A nanobody against a Bacillaceae phage tail protein

The nanobody covers a mostly helical patch on a phage tail protein from Bacillaceae. Hydrophobic side chains lie beside a polar, arginine-bearing helix, with an acidic loop along one edge. All structures here are computed, and the effect of each replacement is inferred from a prediction, with nothing measured.

Target sequence: MSKLRETILNIKDIKIEKVFVPEWNVEVEVRGLSGAARNRILSKAIDNKGNINFDAMYPDLIVASLFDPELNEPIFKPEVRDAINAKSGKALERISRVAMKLSGLDDGQIDEKVKN

Starting nanobody: QVQLVESGGGLVQPGGRLRLSCAASGFTGRIALYQWYRQSPGTERELVAAIFTKDSNTDYGDSVKGRFTISRDNAKTTVYLEMNSLKPEDTATYYCSAFHSKQLYWGRGTQVTVSS

The two are predicted to dock like this:
Amino acid sequence: MSKLRETILNIKDIKIEKVFVPEWNVEVEVRGLSGAARNRILSKAIDNKGNINFDAMYPDLIVASLFDPELNEPIFKPEVRDAINAKSGKALERISRVAMKLSGLDDGQIDEKVKN
Amino acid sequence: QVQLVESGGGLVQPGGRLRLSCAASGFTGRIALYQWYRQSPGTERELVAAIFTKDSNTDYGDSVKGRFTISRDNAKTTVYLEMNSLKPEDTATYYCSAFHSKQLYWGRGTQVTVSS
């Protein structure tokens, strides 16, 4: 069992896409989220009227999904989410759209990236 | 016209079971995520169960794990919540929600009452 546990934990079963972010002049790795992480982030972003507050959702999504491809580790830690929210809205939306697609949160009608 | 219609609620004794249904209609494209939420008077809305349609991954609130099961009809846009070993604490209005095209849609709810 521990050998199988090690095998499963080391398997890369998440979807990954490299994204160039012109506003930051860097390339980042965007990774799809687990089912639990998807639910936690979405549920936290729902306001009391049942609508999604994307200003609350996008920073959490970015912190959870952005990885350094060379170091193979998260680029941001959760405590910097407010600083992320101060960055270019265009960059945040671009990254978040990819993260949502890789996490299965797209509706399938948004074709492949028509524009990035 | 998009619509979510819940059914299957009712009155049941502790230890009983119910099956809720949520019929989705009028959506164009894939609904990315179905969720069941519940709410009792004077409490905050609580996530009960979720199913992602792209990979069929499921998730559950801690209070219902092992007792409730979310599923989908493969050929239709109907989502189910099988509720077993019901407790008085499960008494609530149950709402179906759908995440589609970056919007969250809600049904009107169905009442579940577990009477002791």
């Amino acid at each position: 069992m521990s050998k199988l546990r090690e095998t499963i934990l080391n398997i890369k079963d998440i979807k990954i896409e490299k994204v160039f972010v012109p506003e930051w002049n860097v390339e980042v790795e965007v990774r799809g989220l687990s089912g639990a992480a998807r639910n936690r982030i979405l549920s936290k972003a729902i306001d009391n009227k049942g609508n999604i507050n994307f200003d609350a959702m996008y920073p959490d999504l970015i912190v959870a999904s952005l990885f350094d491809p060379e170091l193979n580790e998260p680029i941001f830690k959760p405590e910097v989410r407010d600083a992320i929210n101060a960055k270019s809205g265009k960059a945040l939306e671009r990254i978040s759209r990819v993260a949502m697609k890789l996490s299965g949160l797209d509706d399938g009608q948004i074709d492949e990236k028509v524009k990035n | 016209q998009v619509q979510l219609v819940e059914s299957g609620g009712g009155l049941v004794q502790p230890g009983g079971r119910l099956r809720l249904s949520c019929a989705a209609s009028g959506f164009t494209g894939r609904i990315a995520l179905y969720q069941w939420y519940r709410q009792s008077p004077g409490t905050e809305r609580e996530l009960v169960a979720a199913i992602f349609t792209k990979d069929s991954n499921t998730d559950y609130g801690d209070s219902v794990k092992g007792r409730f099961t979310i599923s989908r009809d493969n050929a239709k846009t109907t989502v189910y919540l099988e509720m077993n070993s019901l407790k008085p604490e499960d008494t609530a209005t149950y709402y179906c929600s759908a995440f589609h095209s970056k919007q969250l849609y809600w049904g009107r709810g169905t009442q579940v009452t577990v009477s002791s």

Numbering is sequential along each chain and follows no antibody scheme. Each step alters the nanobody and is compared with the reference, the best design up to that point.

Suppose we swap in p.Phe52Ile + p.Asn57Trp: is that an upgrade for binding? Yes, a predicted upgrade, and both CDR2 replacements enter the reference. Ile52 keeps the old ring's contact with target Arg38 but lets go of Asn39 and Leu105. Where Asn57 only grazed the target, Trp57 lies against its Gly35, Ala36 and Asn39. Binder Arg30 also gains a hydrogen bond to the target's Gly104 backbone. The overall fit may be better, though neither replacement can claim the credit alone.

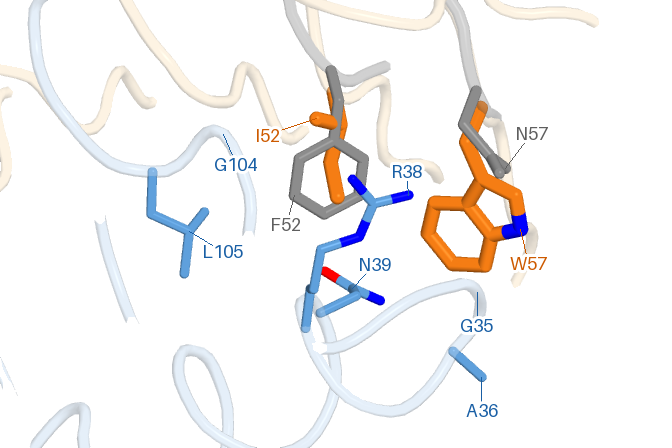
p.Phe52Ile + p.Asn57Trp near target Arg38, Asn39 and Leu105, with old side chains gray, new ones orange and target residues blue. Each close-up shows one of several predicted models, with close polar atoms joined by dashes; the text counts only contacts that most of the models share.

What would you expect p.Arg30Tyr to do to binding strength? Probably weaken it, according to the prediction. In CDR1, Arg30 forms a salt bridge with target Asp106 and hydrogen bonds with the backbone of Gly104, Asp106 and Asp107. Tyrosine only rests against Asp107. A long, positive side chain seems better suited to this acidic loop than a neutral ring.

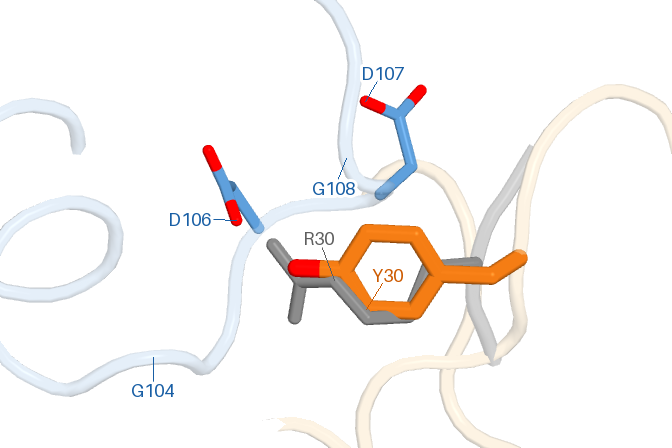
p.Arg30Tyr beside target Gly104, Asp106 and Asp107.

Does p.Leu33Trp leave binding unchanged? No, predicted binding goes down sharply. Leu33 in CDR1 sits against target Leu42, and tryptophan reaches Arg38, Asn39 and Leu105 as well. However, binder Arg30, Phe99 and Lys102 lose their snug fit with target Asp107, Leu105 and Met100, respectively. The bulky ring may make its extra contacts by displacing its neighbors.

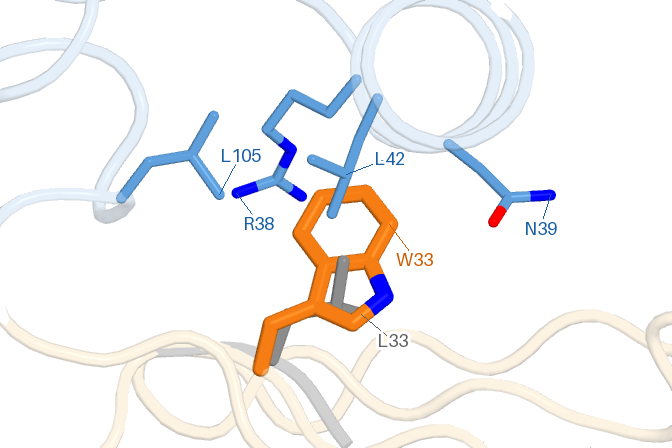
p.Leu33Trp among target Arg38, Asn39, Leu42 and Leu105.

Does p.Leu33Phe improve binding, or is it a liability? It is a large predicted liability. Phenylalanine still meets target Leu42, but binder Phe99 loses Leu42 and Leu105, and binder Tyr37 loses its hydrogen bond to target Ser43. Together with the tryptophan result, this suggests that position 33 has too little room for an aromatic ring.

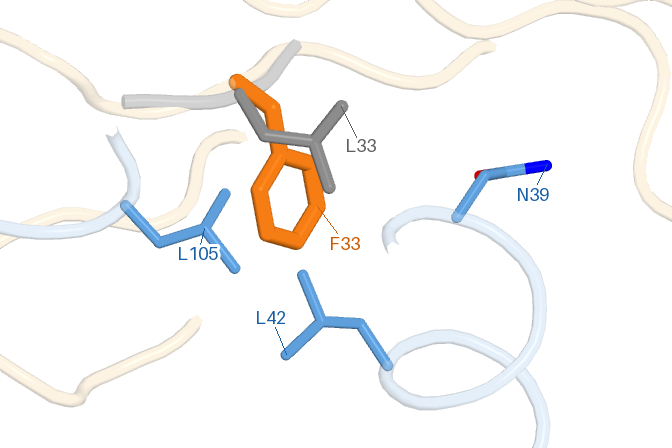
p.Leu33Phe near target Asn39, Leu42 and Leu105.

Would swapping in p.Thr28Arg + p.Ala32Lys be an upgrade? No, the model makes it a severe downgrade. In the reference's CDR1, the Thr28 backbone hydrogen bonds to target Gln109, and Ala32 nestles against target Leu105. The variant cannot be placed reliably, so its contacts are unknown. A long, charged lysine could be awkward beside that leucine, but the arginine may contribute too.

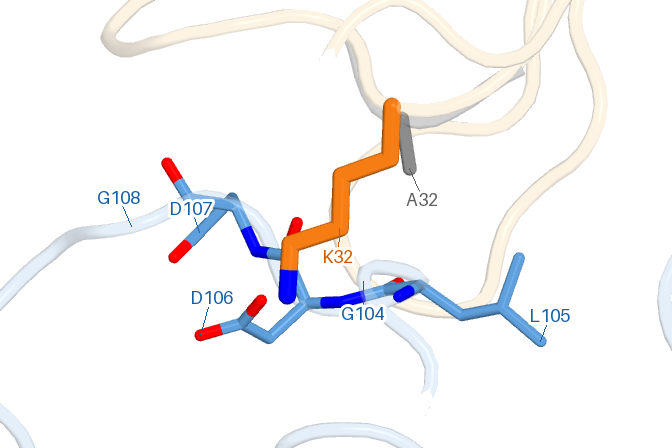
p.Ala32Lys near target Leu105 and Asp106, with the variant laid onto the reference pose.

What should p.Leu33Pro + p.Phe99Tyr do to binding, if anything? The prediction is that it weakens it greatly, leaving no dependable binding arrangement. Both original residues touch target Leu42, and Phe99 in CDR3 also contacts the target's Ile52, Met100 and Leu105. Proline could distort CDR1, while tyrosine brings a hydroxyl into greasy surroundings. Either might be responsible.

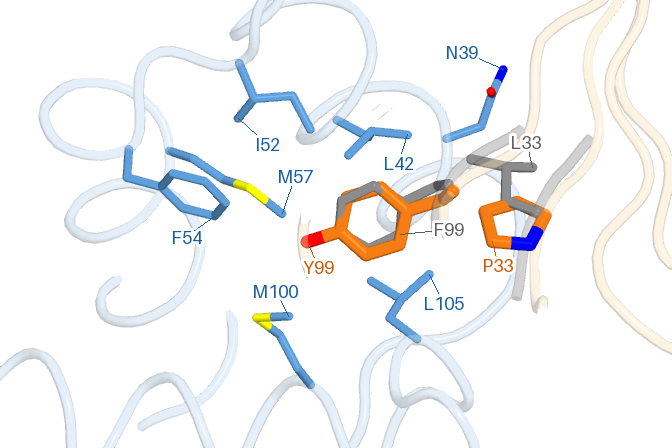
p.Leu33Pro + p.Phe99Tyr near target Leu42, Met100 and Leu105, with the variant overlaid on the reference pose.

Is binding unchanged by p.Trp57Ile + p.Ser101Arg? No, computed binding falls. Ile57 makes no lasting contact where tryptophan covered target Gly35, Ala36 and Asn39. In CDR3, Arg101 leans on target Asp107 without serine's hydrogen bond, and binder Arg30 loses its hydrogen bonds to that loop's backbone. The new arginine may disturb the existing network, although the two replacements cannot be separated.

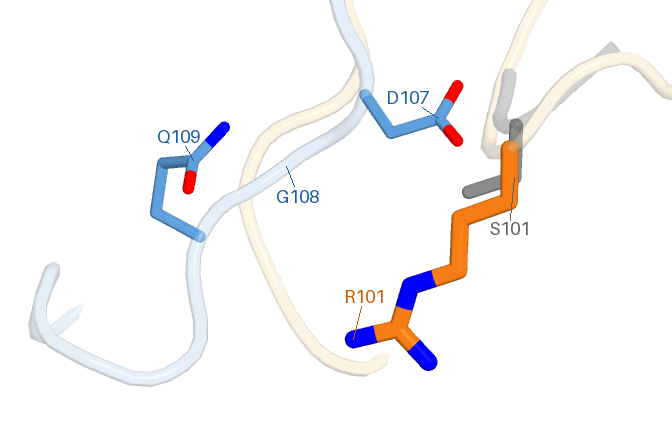
p.Ser101Arg beside target Asp107, Gly108 and Gln109.

Does p.Gln35Gly + p.Phe99Leu help binding or hurt it? It hurts badly in the prediction, and the model settles on no clear arrangement. Gln35 in CDR1 had hydrogen bonded to target Asn39 and Ser43, while Phe99 lay among the target's hydrophobic side chains. Leucine may fill that space poorly, and glycine may loosen the nanobody's backbone.

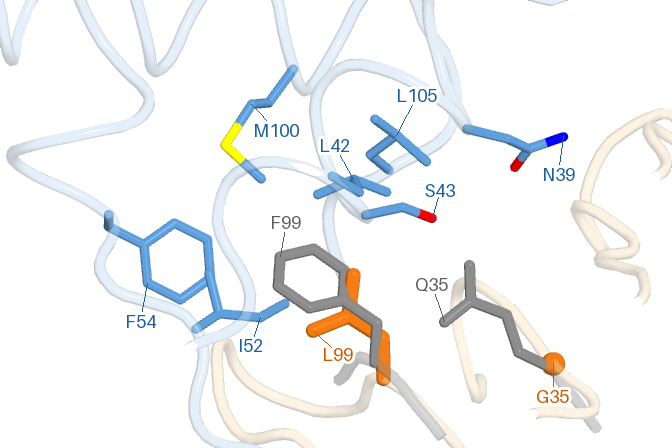
p.Gln35Gly + p.Phe99Leu near target Asn39, Leu42, Ser43 and Leu105.

Suppose we make p.Gln35Ala: would that be an upgrade? Yes, a computed upgrade, and it is carried into the reference. Alanine gives up the hydrogen bonds to target Asn39 and Ser43 and has no persistent contact of its own. Yet binder Leu33 and Ala50 now meet Asn39, and binder Asp59 hydrogen bonds to it, while Trp57 lets it go. Trimming glutamine may let these neighbors settle around the helix, with alanine keeping the backbone firmer than glycine would.

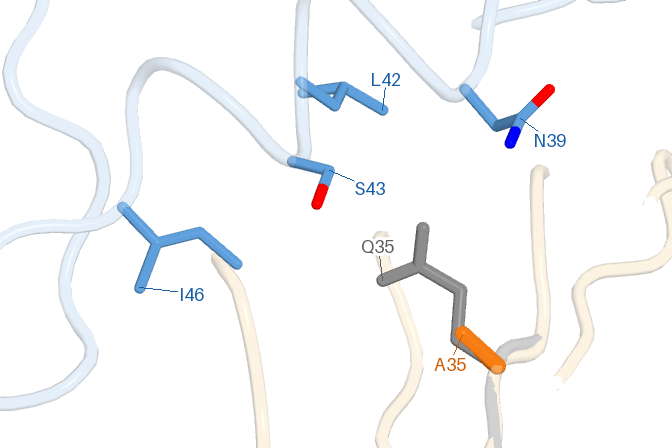
p.Gln35Ala facing target Asn39, Leu42 and Ser43.

What would you expect of p.Ala32Asn + p.Leu104Ser? Much weaker binding is predicted, with no trustworthy placement on the target. Ala32 had touched target Leu105, and Leu104 in CDR3 had covered the target's Ile46 and Ile52. Both replacements put polar groups against hydrophobic partners, a plausible cause that does not tell us which matters more.

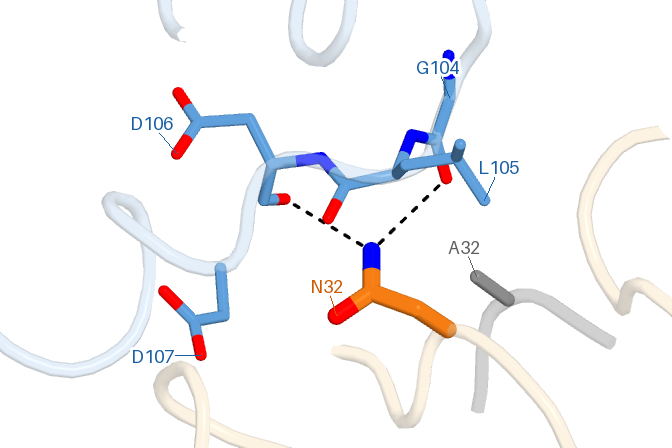
p.Ala32Asn beside target Gly104, Leu105 and Asp106.

Does p.Thr28Trp + p.Ala50Val leave binding as it is? No, modelled binding drops. Trp28 loses the backbone hydrogen bond to target Gln109 and only brushes Asp107. In CDR2, Val50 makes poorer contact with target Asn39 than alanine did. Binder Tyr37 also parts from target Ser43 and Ile46, so the added bulk may shift the fit while offering little in return.

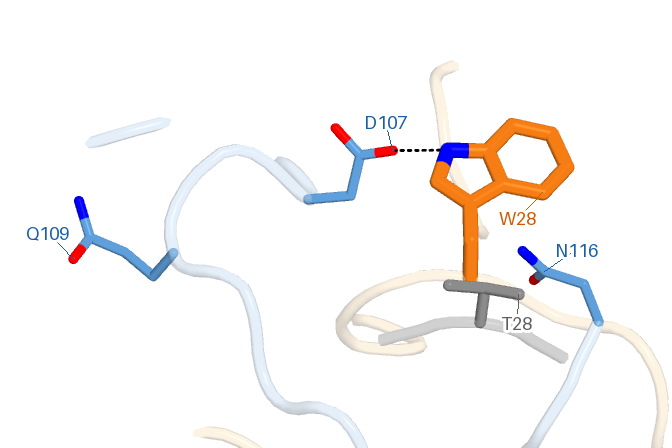
p.Thr28Trp near target Asp107 and Gln109.

Is p.Trp57Ala + p.Lys102Met an improvement or a liability? Neither: it is about neutral in the prediction, and the reference stays. Ala57 only skims target Gly35, where tryptophan rested. In CDR3, Met102 keeps lysine's contacts with target Phe54 and Met100, but loses the hydrogen bond to Tyr58 and the salt bridge with Glu93. It also removes a positive charge near target Arg97, which may offset those losses.

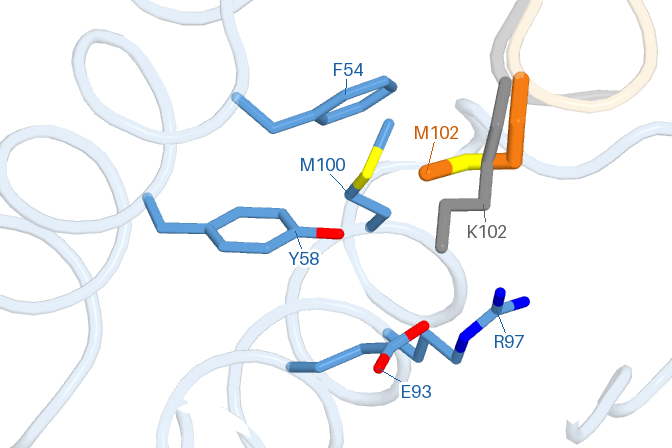
p.Lys102Met among target Phe54, Tyr58, Glu93, Arg97 and Met100.

Would p.Lys102Met alone be an upgrade? No, more of a wash in the model, so it is not kept. Methionine again lies against target Phe54 and Met100, suggesting that a flexible, greasy stalk supplies much of what lysine offers. Since the result is similar with or without tryptophan at binder position 57, that ring seems to add little in this setting.

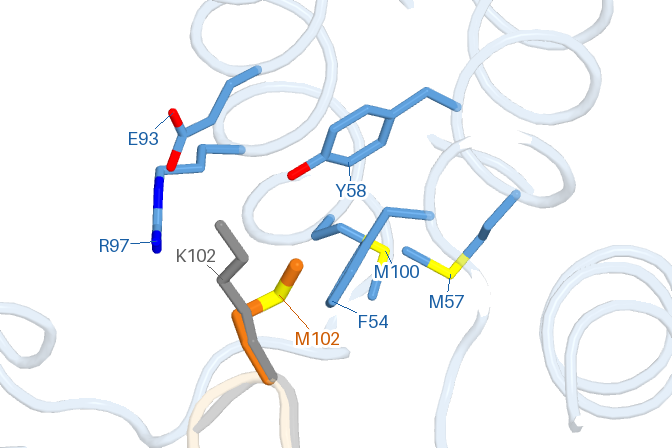
p.Lys102Met on its own, near target Phe54, Glu93 and Met100.

What is p.Ala50Gln + p.Phe99Tyr likely to do to binding? Weaken it drastically, says the prediction, which yields no credible complex. Ala50 fits closely against target Asn39, where glutamine may be too long. Tyrosine again adds a polar group where Phe99 meets the target's Leu42, Ile52 and Leu105. Without reliable new contacts, both explanations remain guesses.

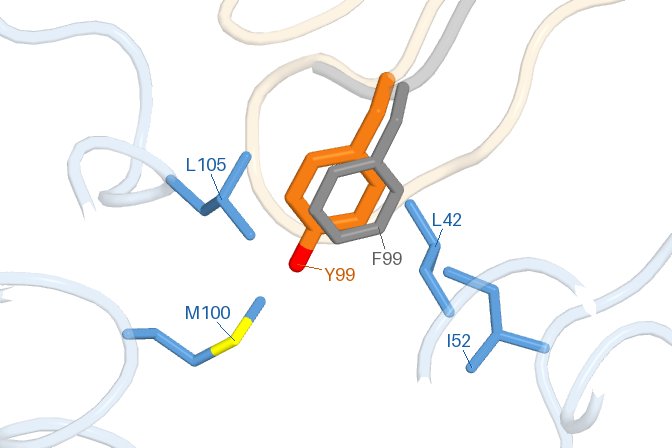
p.Phe99Tyr among the target's Leu42, Ile52, Met100 and Leu105.

Does binding stay the same with p.Ile52Phe + p.Trp57Ala? No, it is predicted to decline. Phe52 adds target Asn39 and Leu105 to isoleucine's contact with Arg38, while Ala57 leaves Gly35 and only grazes Arg38. Binder Leu33 and Ala50 lose Asn39, and binder Asp59 loses its salt bridge with target Arg40. Because Ala57 was tolerated earlier, crowding by phenylalanine is the likelier cause, though this step does not isolate it.

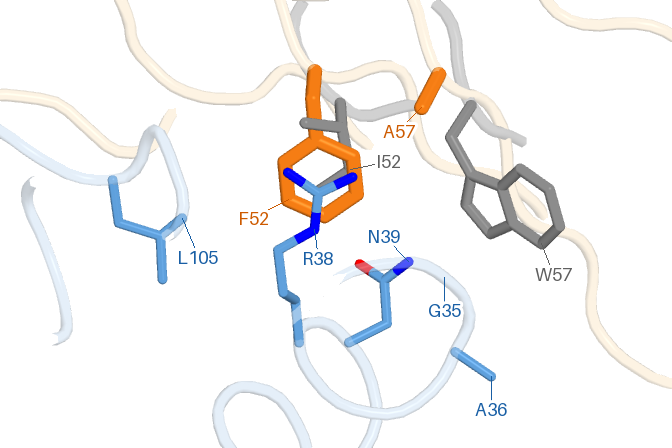
p.Ile52Phe + p.Trp57Ala near target Gly35, Arg38, Asn39 and Leu105.

Is p.Asp59Ser + p.Phe99Tyr a help or a liability? It is a major computed liability, again without a convincing placement. Asp59 in CDR2 hydrogen bonds to target Asn39 and pairs with Arg40, a charge interaction serine cannot supply. Every variant carrying Tyr99 fares very poorly, which casts suspicion on its hydroxyl, but it always arrives with another replacement.

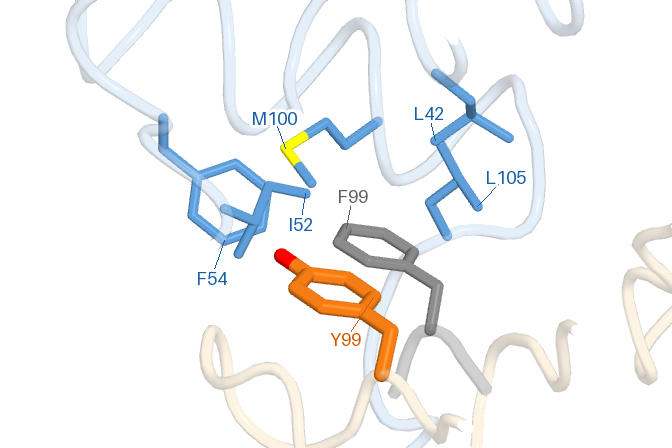
p.Phe99Tyr near target Leu42, Phe54, Met100 and Leu105.

Suppose we put in p.Asp59Glu + p.Lys102Trp: is that an upgrade? No, a predicted downgrade. Glu59 keeps the hydrogen bond to target Asn39 but loses the salt bridge with Arg40, despite having the same charge as aspartate. Trp102 lies against target Arg97 and Met100, giving up Phe54, Tyr58 and Glu93. Binder Tyr37 also loses target Ser43 and Ile46. Either new side chain may be the wrong shape for its site.

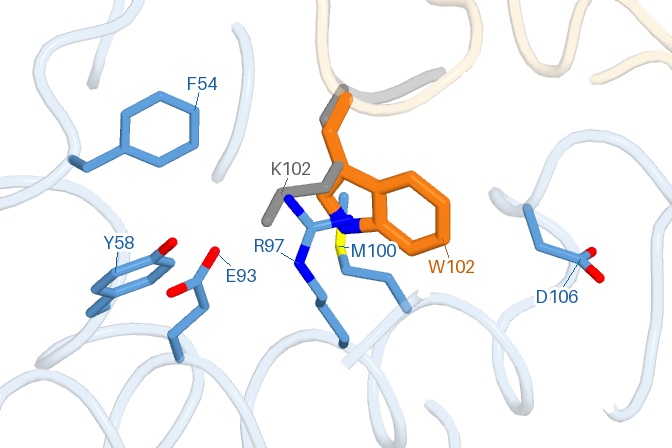
p.Lys102Trp near target Phe54, Glu93, Arg97 and Met100.

The best design overall carries p.Gln35Ala + p.Phe52Ile + p.Asn57Trp. Its predicted binding is far better than that of the starting nanobody, although the modelled interface is only moderately certain.

Final nanobody: QVQLVESGGGLVQPGGRLRLSCAASGFTGRIALYAWYRQSPGTERELVAAIITKDSWTDYGDSVKGRFTISRDNAKTTVYLEMNSLKPEDTATYYCSAFHSKQLYWGRGTQVTVSS

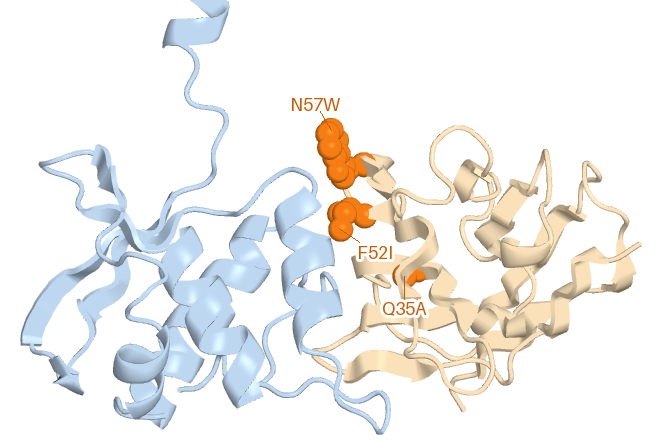
The final complex, with the target pale blue, the binder pale orange and side chains that differ from the start as orange spheres.

Against this target, the predictions favor a binder that covers the hydrophobic patch without crowding it. Binder Ala32, Leu33, Phe99 and Leu104 supply nonpolar surfaces for the target's Leu42, Ile46, Ile52 and Leu105, supported by framework Tyr37 and Trp106. Aromatic rings at binder position 33 are best avoided. Polar replacements at 32, 99 and 104 also look risky, though they were only tested in pairs.

Around target Arg38 and Asn39, the predictions favor compact binder residues: alanine at 35 and, less certainly, alanine at 50 and isoleucine at 52. At the edges they favor matched charges, most clearly binder Arg30 against the acidic loop at target Asp106, while binder Asp55 and Asp59 pair with target Arg38 and Arg40. Binder position 102 accepts a flexible lysine or methionine against target Phe54 and Met100, and alongside that methionine, position 57 tolerates alanine as well as tryptophan. Above all, the predictions argue against a larger side chain that gains contacts at its neighbors' expense.